Student: The target is adenosylcobinamide kinase from Bacillaceae.

Target sequence: MGRCCTFWTSGCLTFTKRRGRVEVHLIIGGACSGKRKFVKSKWNDAAWVSSYEGQQLSHTWELNNSKTPLVLEGFENWIMKEIKLKRDHYEIRESYRLHMKNQLDLDREVIIIMLEIGRGIVPISEQERKLRDVLGWIQQDTAALCEEVYYLWHGMAKKMK

Starting minibinder: SKAKRRRRILYQAQAVLMDRAAELELAEGKPSEKAIKEARKARKILKKVLKSFDKDSEEARLGKRLAKRGKKAIKEAEKKNAQ

The two are predicted to dock like this:
């Protein structure tokens, strides 16, 4: 039997944390909740792929040869672009879910930062309403796949998983 | 493992194809020839790797739809460049 990374037993739902095992972490919070600061304090040597810097999600594969942690952020911008291109919303959800599943196959730590879009009383536009819904679906799917989920509020982090 | 590598190639090709297709679809003037070439390359890789997946798998169904969307974006861009 190999080291404690064996997952063959039925009925065991717990993933074993081990040196060299890929971990995917989800960090959720509203605007100005301190998500970037929190991530930088815990993973100070990470490579970042950020829509806020004009980067696209596909840029992650250009960094695939690195063993440093990988941070992905700004999914709301990438998803809004998909919505503006009139892609089917369930197809967007499926493609992002599969992308996140692929993160479990990487041989490096992955940190996913997602914006929590507020539950305003009245959405401003149909596209923004669609963004909130689709992003919410993707956040749920991602949280189900991630080993650790943190919620940030006013600079404080609460571990949800 | 070979299964993990095939999935990585699949998702990489899909991501690149969709990003380049979006660039082609959003172009206000003549589309970038570089973006067209990169989209063609990604689509070729995607179609090749899909042959190694079960046709009824979730991966193959999504990949086939994305390859079709990418093909449409490339054809539209080539049409614009020919005008």
């Amino acid at each position: 039997m190999g080291r404690c990374c064996t997952f063959w037993t039925s009925g065991c739902l717990t993933f074993t944390k081990r040196r060299g095992r890929v971990e995917v972490h989800l960090i959720i919070g509203g605007a100005c909740s301190g998500k970037r600061k929190f991530v930088k304090s815990k993973w100070n040597d990470a490579a970042w792929v950020s829509s806020y810097e004009g980067q696209q999600l596909s840029h992650t594969w250009e960094l695939n040869n690195s063993k440093t942690p990988l941070v992905l952020e700004g999914f709301e911008n990438w998803i809004m672009k998909e919505i503006k291109l009139k892609r089917d919303h369930y197809e967007i959800r499926e493609s992002y879910r599969l992308h996140m599943k692929n993160q479990l196959d990487l041989d490096r730590e992955v940190i996913i930062i997602m914006l929590e879009i507020g539950r305003g009383i009245v959405p401003i536009s149909e596209q923004e309403r669609k963004l909130r819904d689709v992003l919410g679906w993707i956040q749920q799917d991602t949280a189900a796949l991630c080993e650790e989920v943190y919620y940030l509020w006013h600079g404080m982090a609460k571990k949800m998983k | 493992s070979k299964a993990k590598r095939r999935r990585r190639i699949l998702y990489q090709a899909q991501a690149v194809l969709m990003d380049r297709a979006a660039e082609l679809e959003l172009a206000e003037g003549k589309p970038s020839e570089k973006a067209i070439k990169e989209a063609r390359k990604a689509r070729k890789i995607l179609k090749k790797v899909l042959k190694s997946f079960d046709k009824d798998s979730e991966e193959a169904r999504l990949g086939k739809r994305l390859a079709k969307r990418g093909k449409k974006a490339i054809k539209e861009a080539e049409k614009k460049n020919a005008q």

Tutor: Every structure and binding outcome here comes from prediction, and none from measurement.

Student: Does R61N compromise predicted binding relative to the starting design?

Tutor: No, it roughly matches it. At this position in the binder's third helix, neither arginine nor asparagine keeps a steady contact with the target, so there seems little to lose. The starting design remains the current lead.

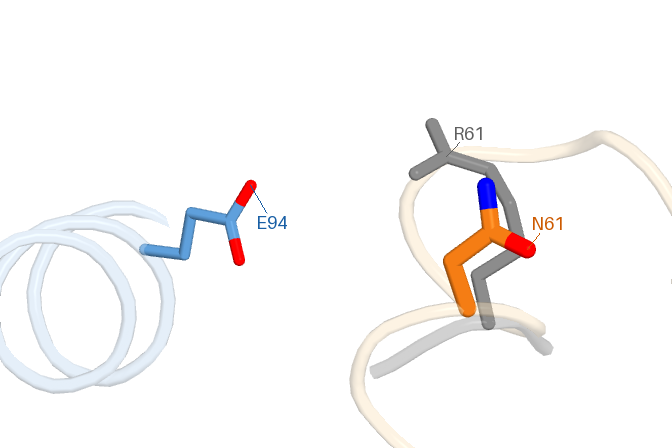
R61N near target Glu94, with the old side chain in gray, the new one in orange and target residues in blue. In every panel, a dashed line is a polar contact in that particular model; the discussion ignores those that don't recur across predictions.

Student: Is the predicted effect of Q14N, M18R and F53V together positive, negative or null?

Tutor: Essentially null, so none is kept. In the binder's first helix, Met18 rests against target Arg87, while its replacement only grazes target Leu57, Glu82 and Ser95. Binder Arg69 gains a salt bridge to target Glu82, perhaps compensating. Binder position 14 and loop position 53 have no stable contact before or after.

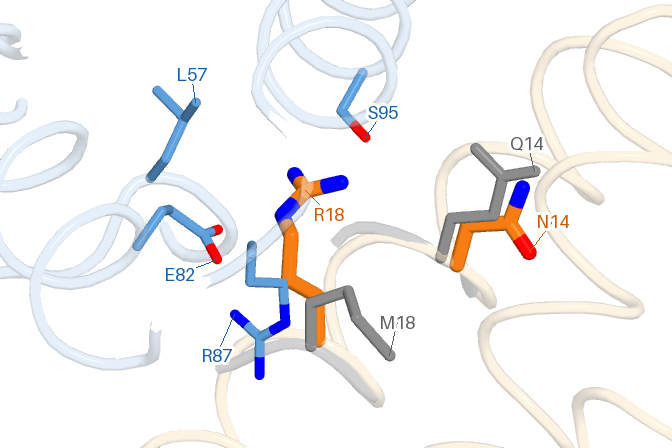
M18R and Q14N with target Leu57, Glu82, Arg87 and Ser95.

Student: Suppose the next step introduces V16A. What happens to binding?

Tutor: Predicted binding decreases, and the swap is dropped. Binder Val16 only brushes target Ser58, and alanine loses that touch. Its neighbors suffer too: binder Ala15 leaves Ser58, and binder Asp19 loses its packing against target Gln56 and its hydrogen bond to the Ser58 backbone. Valine's bulk may help seat this stretch of helix.

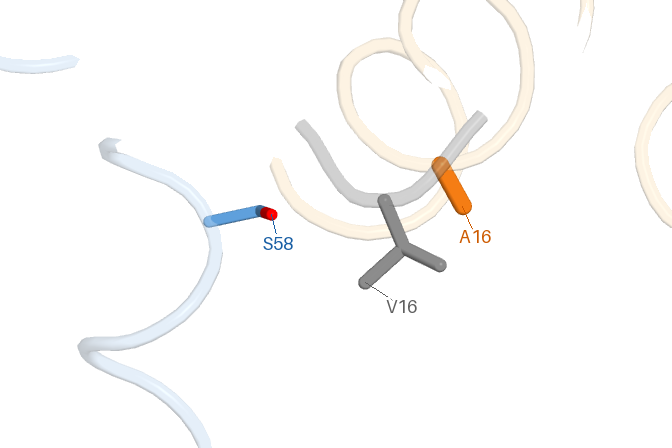
V16A beside target Ser58.

Student: Tell me plainly whether V16I, E58A and R69W together help or harm binding.

Tutor: They harm it, by prediction, and are discarded. No reliable bound arrangement emerges, so the new contacts are unknown. The swaps enlarge binder Val16, remove binder Glu58's ability to pair with target Arg97, and put a bulky ring where binder Arg69 lies against target Arg87. Any of them could be responsible.

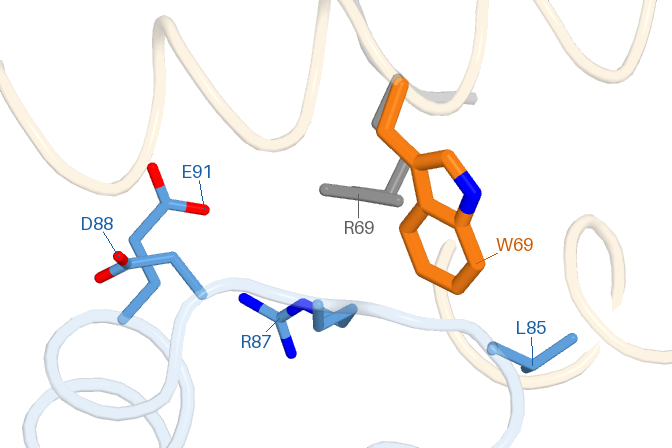
R69W with target Leu85, Arg87, Asp88 and Glu91.

Student: Would you expect L62V to loosen the binder's hold?

Tutor: No, it is predicted to tighten it greatly, and this becomes the current lead. In the third helix, binder Leu62 lies against target Glu91, Glu94 and Ser95. The shorter valine keeps Glu94 and meets target Leu98, a good hydrophobic partner. Binder Glu59 also reaches Leu98, binder Tyr11 gains a hydrogen bond to target Gln103, and binder Glu58 escapes the like charge of Glu94. The smaller side chain probably lets the helices settle together better.

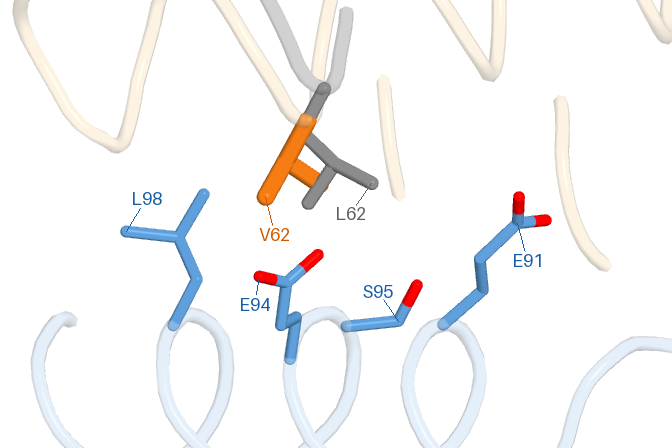
L62V with target Glu91, Glu94, Ser95 and Leu98.

Student: Does combining Q14T, R20F and V62L compromise binding relative to the current lead?

Tutor: Yes, severely in the prediction, so the lead stands. The complex cannot be modelled with confidence. Undoing the valine swap is an obvious suspect, but the starting design docks with leucine there, so the other swaps may contribute. In the lead, binder Gln14 lightly touches target Leu98 and Asn102, and binder Arg20 skims target Gln56 and Ser58, a polar patch that may not suit phenylalanine.

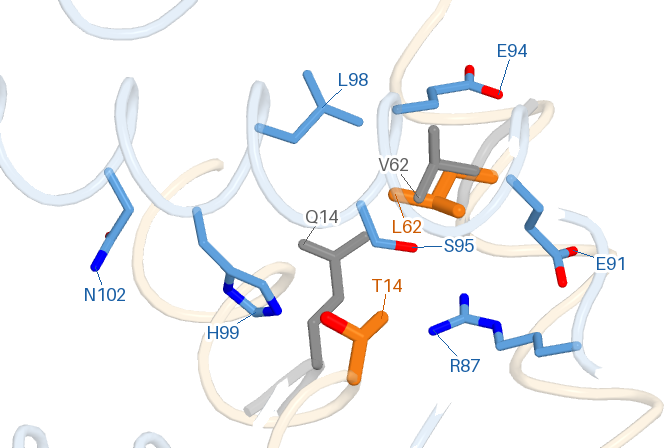
V62L and Q14T with target residues including Glu94, Leu98 and Asn102.

Student: Is the predicted effect of R61K positive, negative or null?

Tutor: Strongly negative, and it is not kept. In the current lead, unlike the starting design, binder Arg61 forms a salt bridge with target Glu94. Lysine has the same charge but holds no steady contact, and binder Tyr11 also loses a hydrogen bond to target Thr60. Arginine's longer reach and broad charged tip may be what this pairing needs.

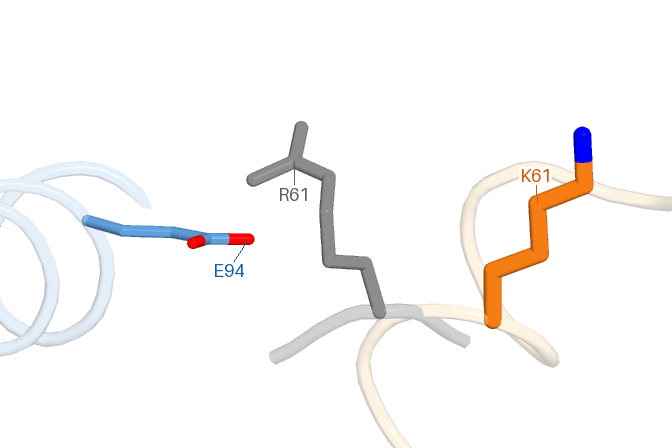
R61K beside target Glu94.

Student: What happens to binding if E59M goes in?

Tutor: Predicted binding stays about where it is, as does the lead. Glutamate and methionine at binder position 59 both lie against target Leu98, suggesting that either carbon chain serves. Binder Arg8 picks up contact with target Trp61, without clear benefit.

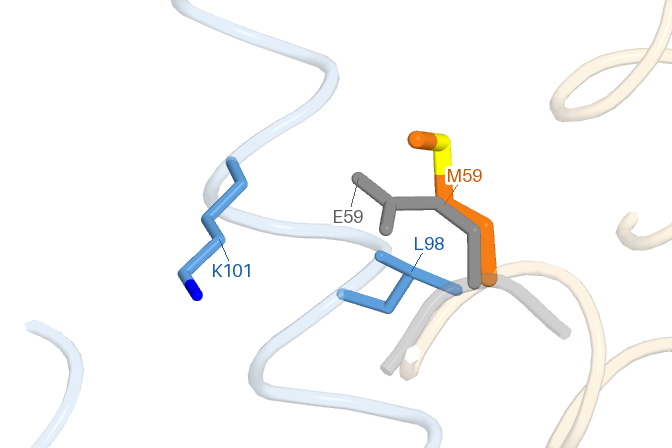
E59M with target Leu98 and Lys101.

Student: Plainly, do K4N, Y11H and E59F together help or harm?

Tutor: They do great harm to predicted binding, leaving no trustworthy placement, and all are dropped. In the lead, binder Tyr11 hydrogen-bonds to target Thr60 and Gln103 and nestles against target Trp61, His99 and Asn102. Histidine may not reproduce that, or a rigid phenylalanine at binder position 59 may crowd target Leu98. Binder Lys4 only grazes target Asp105, but the effects cannot be separated.

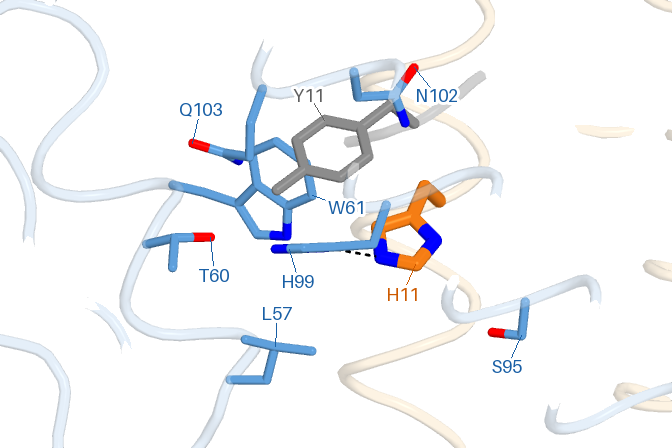
Y11H with target residues including Thr60, Trp61, His99, Asn102 and Gln103.

Student: Would you expect A15Y to loosen the hold?

Tutor: Yes, the modelled hold loosens, so alanine stays. Binder Ala15 sits against target Ser58. Tyrosine keeps that contact, adds target Leu57 and hydrogen-bonds to target His99. However, binder Tyr11 loses His99, and binder Glu58 again comes near the like-charged target Glu94. The large ring seems to win its contacts by disturbing the surrounding fit.

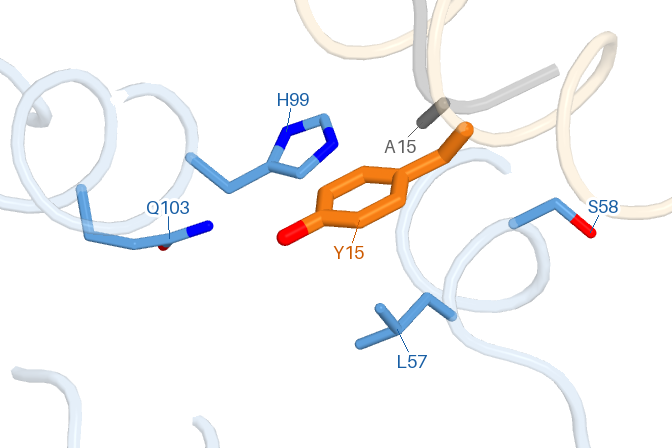
A15Y with target Leu57, Ser58, His99 and Gln103.

Student: Does the pair Q14L and E23D compromise binding relative to the current lead?

Tutor: No, it is a predicted improvement and becomes the current lead. Binder Glu23 has no steady partner, whereas the shorter aspartate hydrogen-bonds to target Gln56. Binder Leu14 gives up glutamine's light touch on target Asn102 and brushes only the hydrophobic target Leu98. Binder Tyr11 shifts onto Leu98 too, leaving target Thr60, His99 and Gln103. Either swap, or both, could supply the gain.

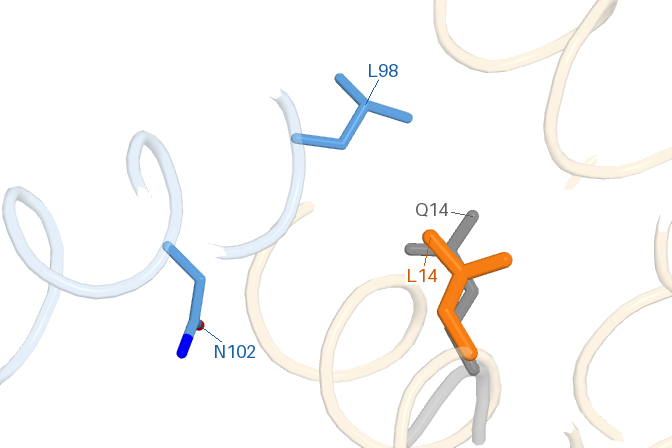
Q14L with target Leu98 and Asn102.

Student: Is the predicted effect of V16S with R69Y positive, negative or null?

Tutor: Heavily negative, so neither is carried forward. Serine at binder position 16 loses valine's packing against target Ser58, echoing the alanine result. Tyrosine at binder position 69 still lies against target Arg87 and removes a like-charge pairing, but gives up the salt bridge to target Glu82. Binder Asp19 also loses its hydrogen bond to the backbone of target Leu57. Both swaps plausibly cost something.

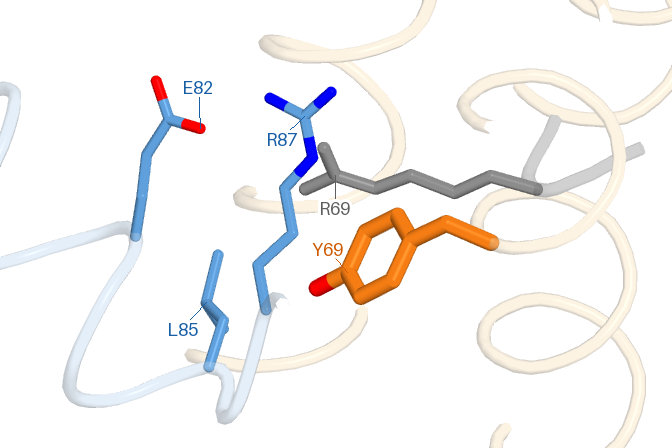
R69Y with target Glu82, Leu85 and Arg87.

Student: Say Y11S and D19E go in together. What happens to binding?

Tutor: Predicted binding falls sharply, and the lead is unchanged. Binder Ser11 keeps target Asn102 and hydrogen-bonds to target His99, but lacks tyrosine's contact with target Leu98. Binder Asp19 hydrogen-bonds to the backbone of target Leu57 and Ser58. Glutamate loses those bonds, though it still reaches the Ser58 side chain, and binder Arg20 and Asp23 lose their hydrogen bonds to target Gln56. The extra carbon may push this network apart, though this step alone cannot assign blame.

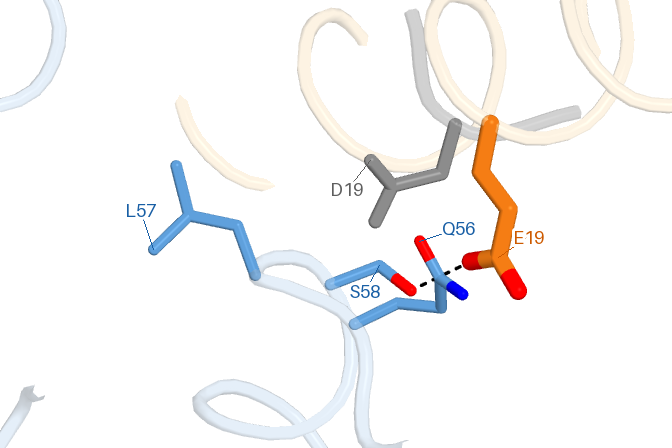
D19E with target Gln56, Leu57 and Ser58.

Student: Tell me plainly whether R61K helps or harms this newer lead.

Tutor: It harms predicted binding badly and is again rejected. Binder Arg61 still pairs with target Glu94 in the lead, and with lysine no dependable complex emerges. That reinforces the idea that positive charge alone is not enough here.

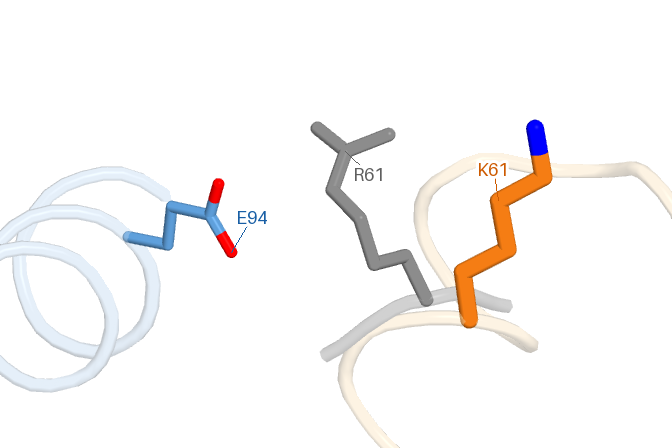
R61K near target Glu94.

Student: Would you expect R65K to loosen the hold?

Tutor: No, the predicted hold is about the same, and the lead keeps its arginine. Like binder Arg65, lysine lies against target Glu91 and forms salt bridges with it and target Glu94. One helical turn from binder position 61, both acids are apparently within easy reach of either side chain.

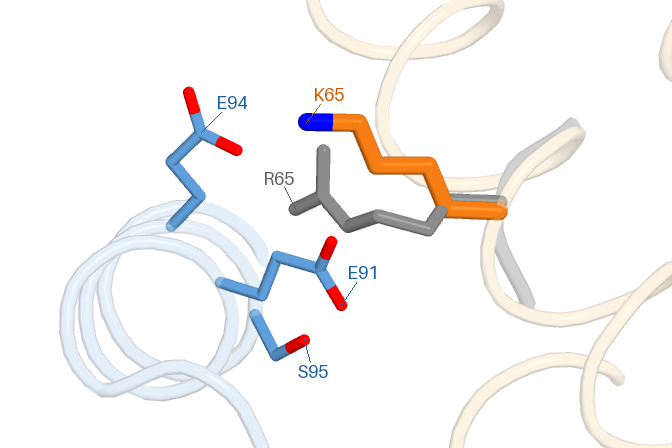
R65K with target Glu91, Glu94 and Ser95.

Student: Does the set Y11S, M18F and D54G compromise binding relative to the current lead?

Tutor: No, predicted binding improves, and all three enter the current lead. Binder Phe18 keeps methionine's contact with target Tyr96, now offering an aromatic partner, and adds target Glu82. Binder Ser11 trades target Leu98 for Trp61 while keeping Asn102. Binder Arg7 gains a hydrogen bond to Asn102, though it nears the like-charged target Lys101. Binder loop position 54 has no steady contact either way. No single swap can take the credit, but serine's presence here makes D19E the likelier culprit earlier.

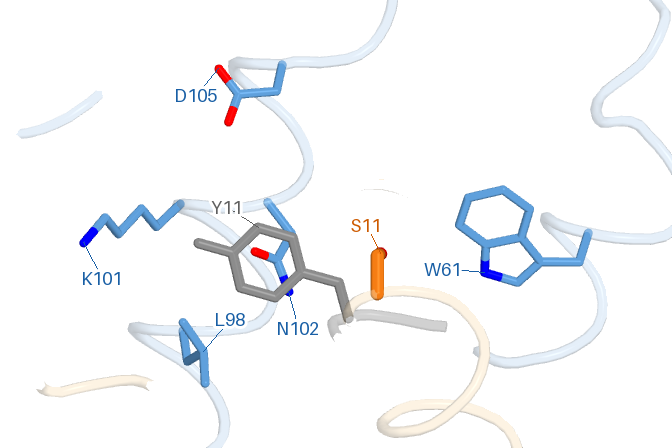
Y11S with target Trp61, Leu98, Lys101, Asn102 and Asp105.

Student: Is the predicted effect of E25A positive, negative or null?

Tutor: About null, so it is not adopted. Alanine still meets target Leu85 but loses binder Glu25's salt bridge to target Arg87. Meanwhile binder Arg65 gains a hydrogen bond to the backbone of target Glu91, and binder Arg69 a salt bridge to that residue, which may offset the loss.

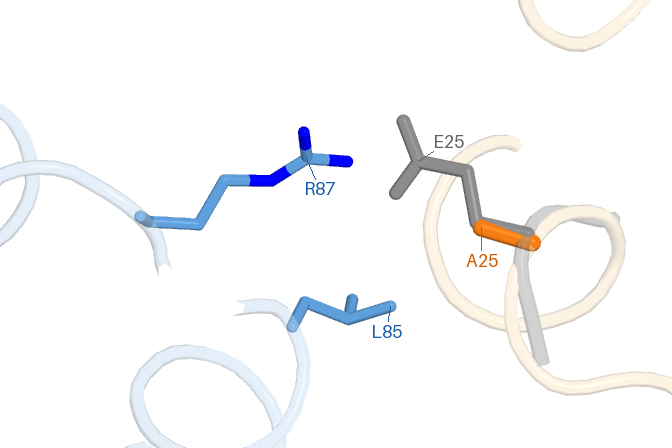
E25A with target Leu85 and Arg87.

Student: Which design comes out best overall?

Tutor: The one carrying Y11S, Q14L, M18F, E23D, D54G and L62V. It is predicted to bind far better than the starting design, with a confidently modelled interface.

Final sequence: SKAKRRRRILSQALAVLFDRAADLELAEGKPSEKAIKEARKARKILKKVLKSFGKDSEEARVGKRLAKRGKKAIKEAEKKNAQ

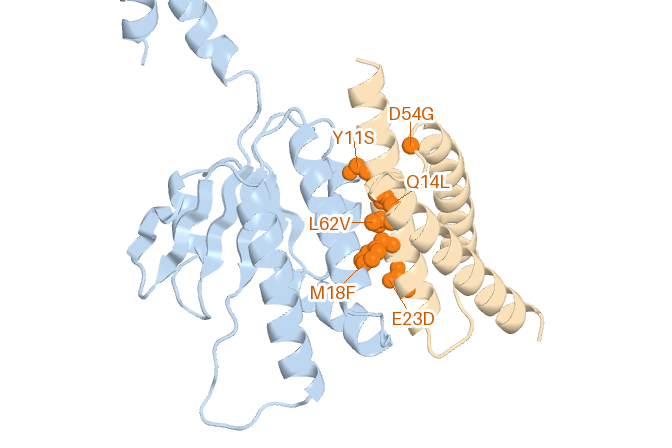
The whole final complex, with the target in pale blue, the binder in pale orange and side chains that differ from the start as orange spheres.

Student: So what does this target want from a binder?

Tutor: The predictions favor a close fit along the binder's first and third helices. In the first, they favor short acids at positions 19 and 23, hydrogen-bonding to the target's Gln56 to Ser58 stretch, supported by a small Ala15 and the branched Val16. Binder Leu14 against target Leu98, Phe18 against target Tyr96 and Ser11 near target Trp61 and Asn102 also fit, though each arrives alongside other swaps. Binder Arg7 and Leu26, never varied, contact target Asp105 and Leu85 respectively.

In the third helix, the clearest preference is for a compact valine at position 62 against target Leu98. Around it, the predictions favor complementary charges: arginine specifically at binder position 61 for target Glu94, arginine or lysine at 65 for target Glu91 and Glu94, and probably Arg69 for target Glu82 and Glu58 for target Arg97. Binder positions 25 and 59 tolerate some change.

They argue against a large ring at binder position 15, shrinking Val16, lysine at 61 and, less certainly, lengthening Asp19 or placing an aromatic residue at 69.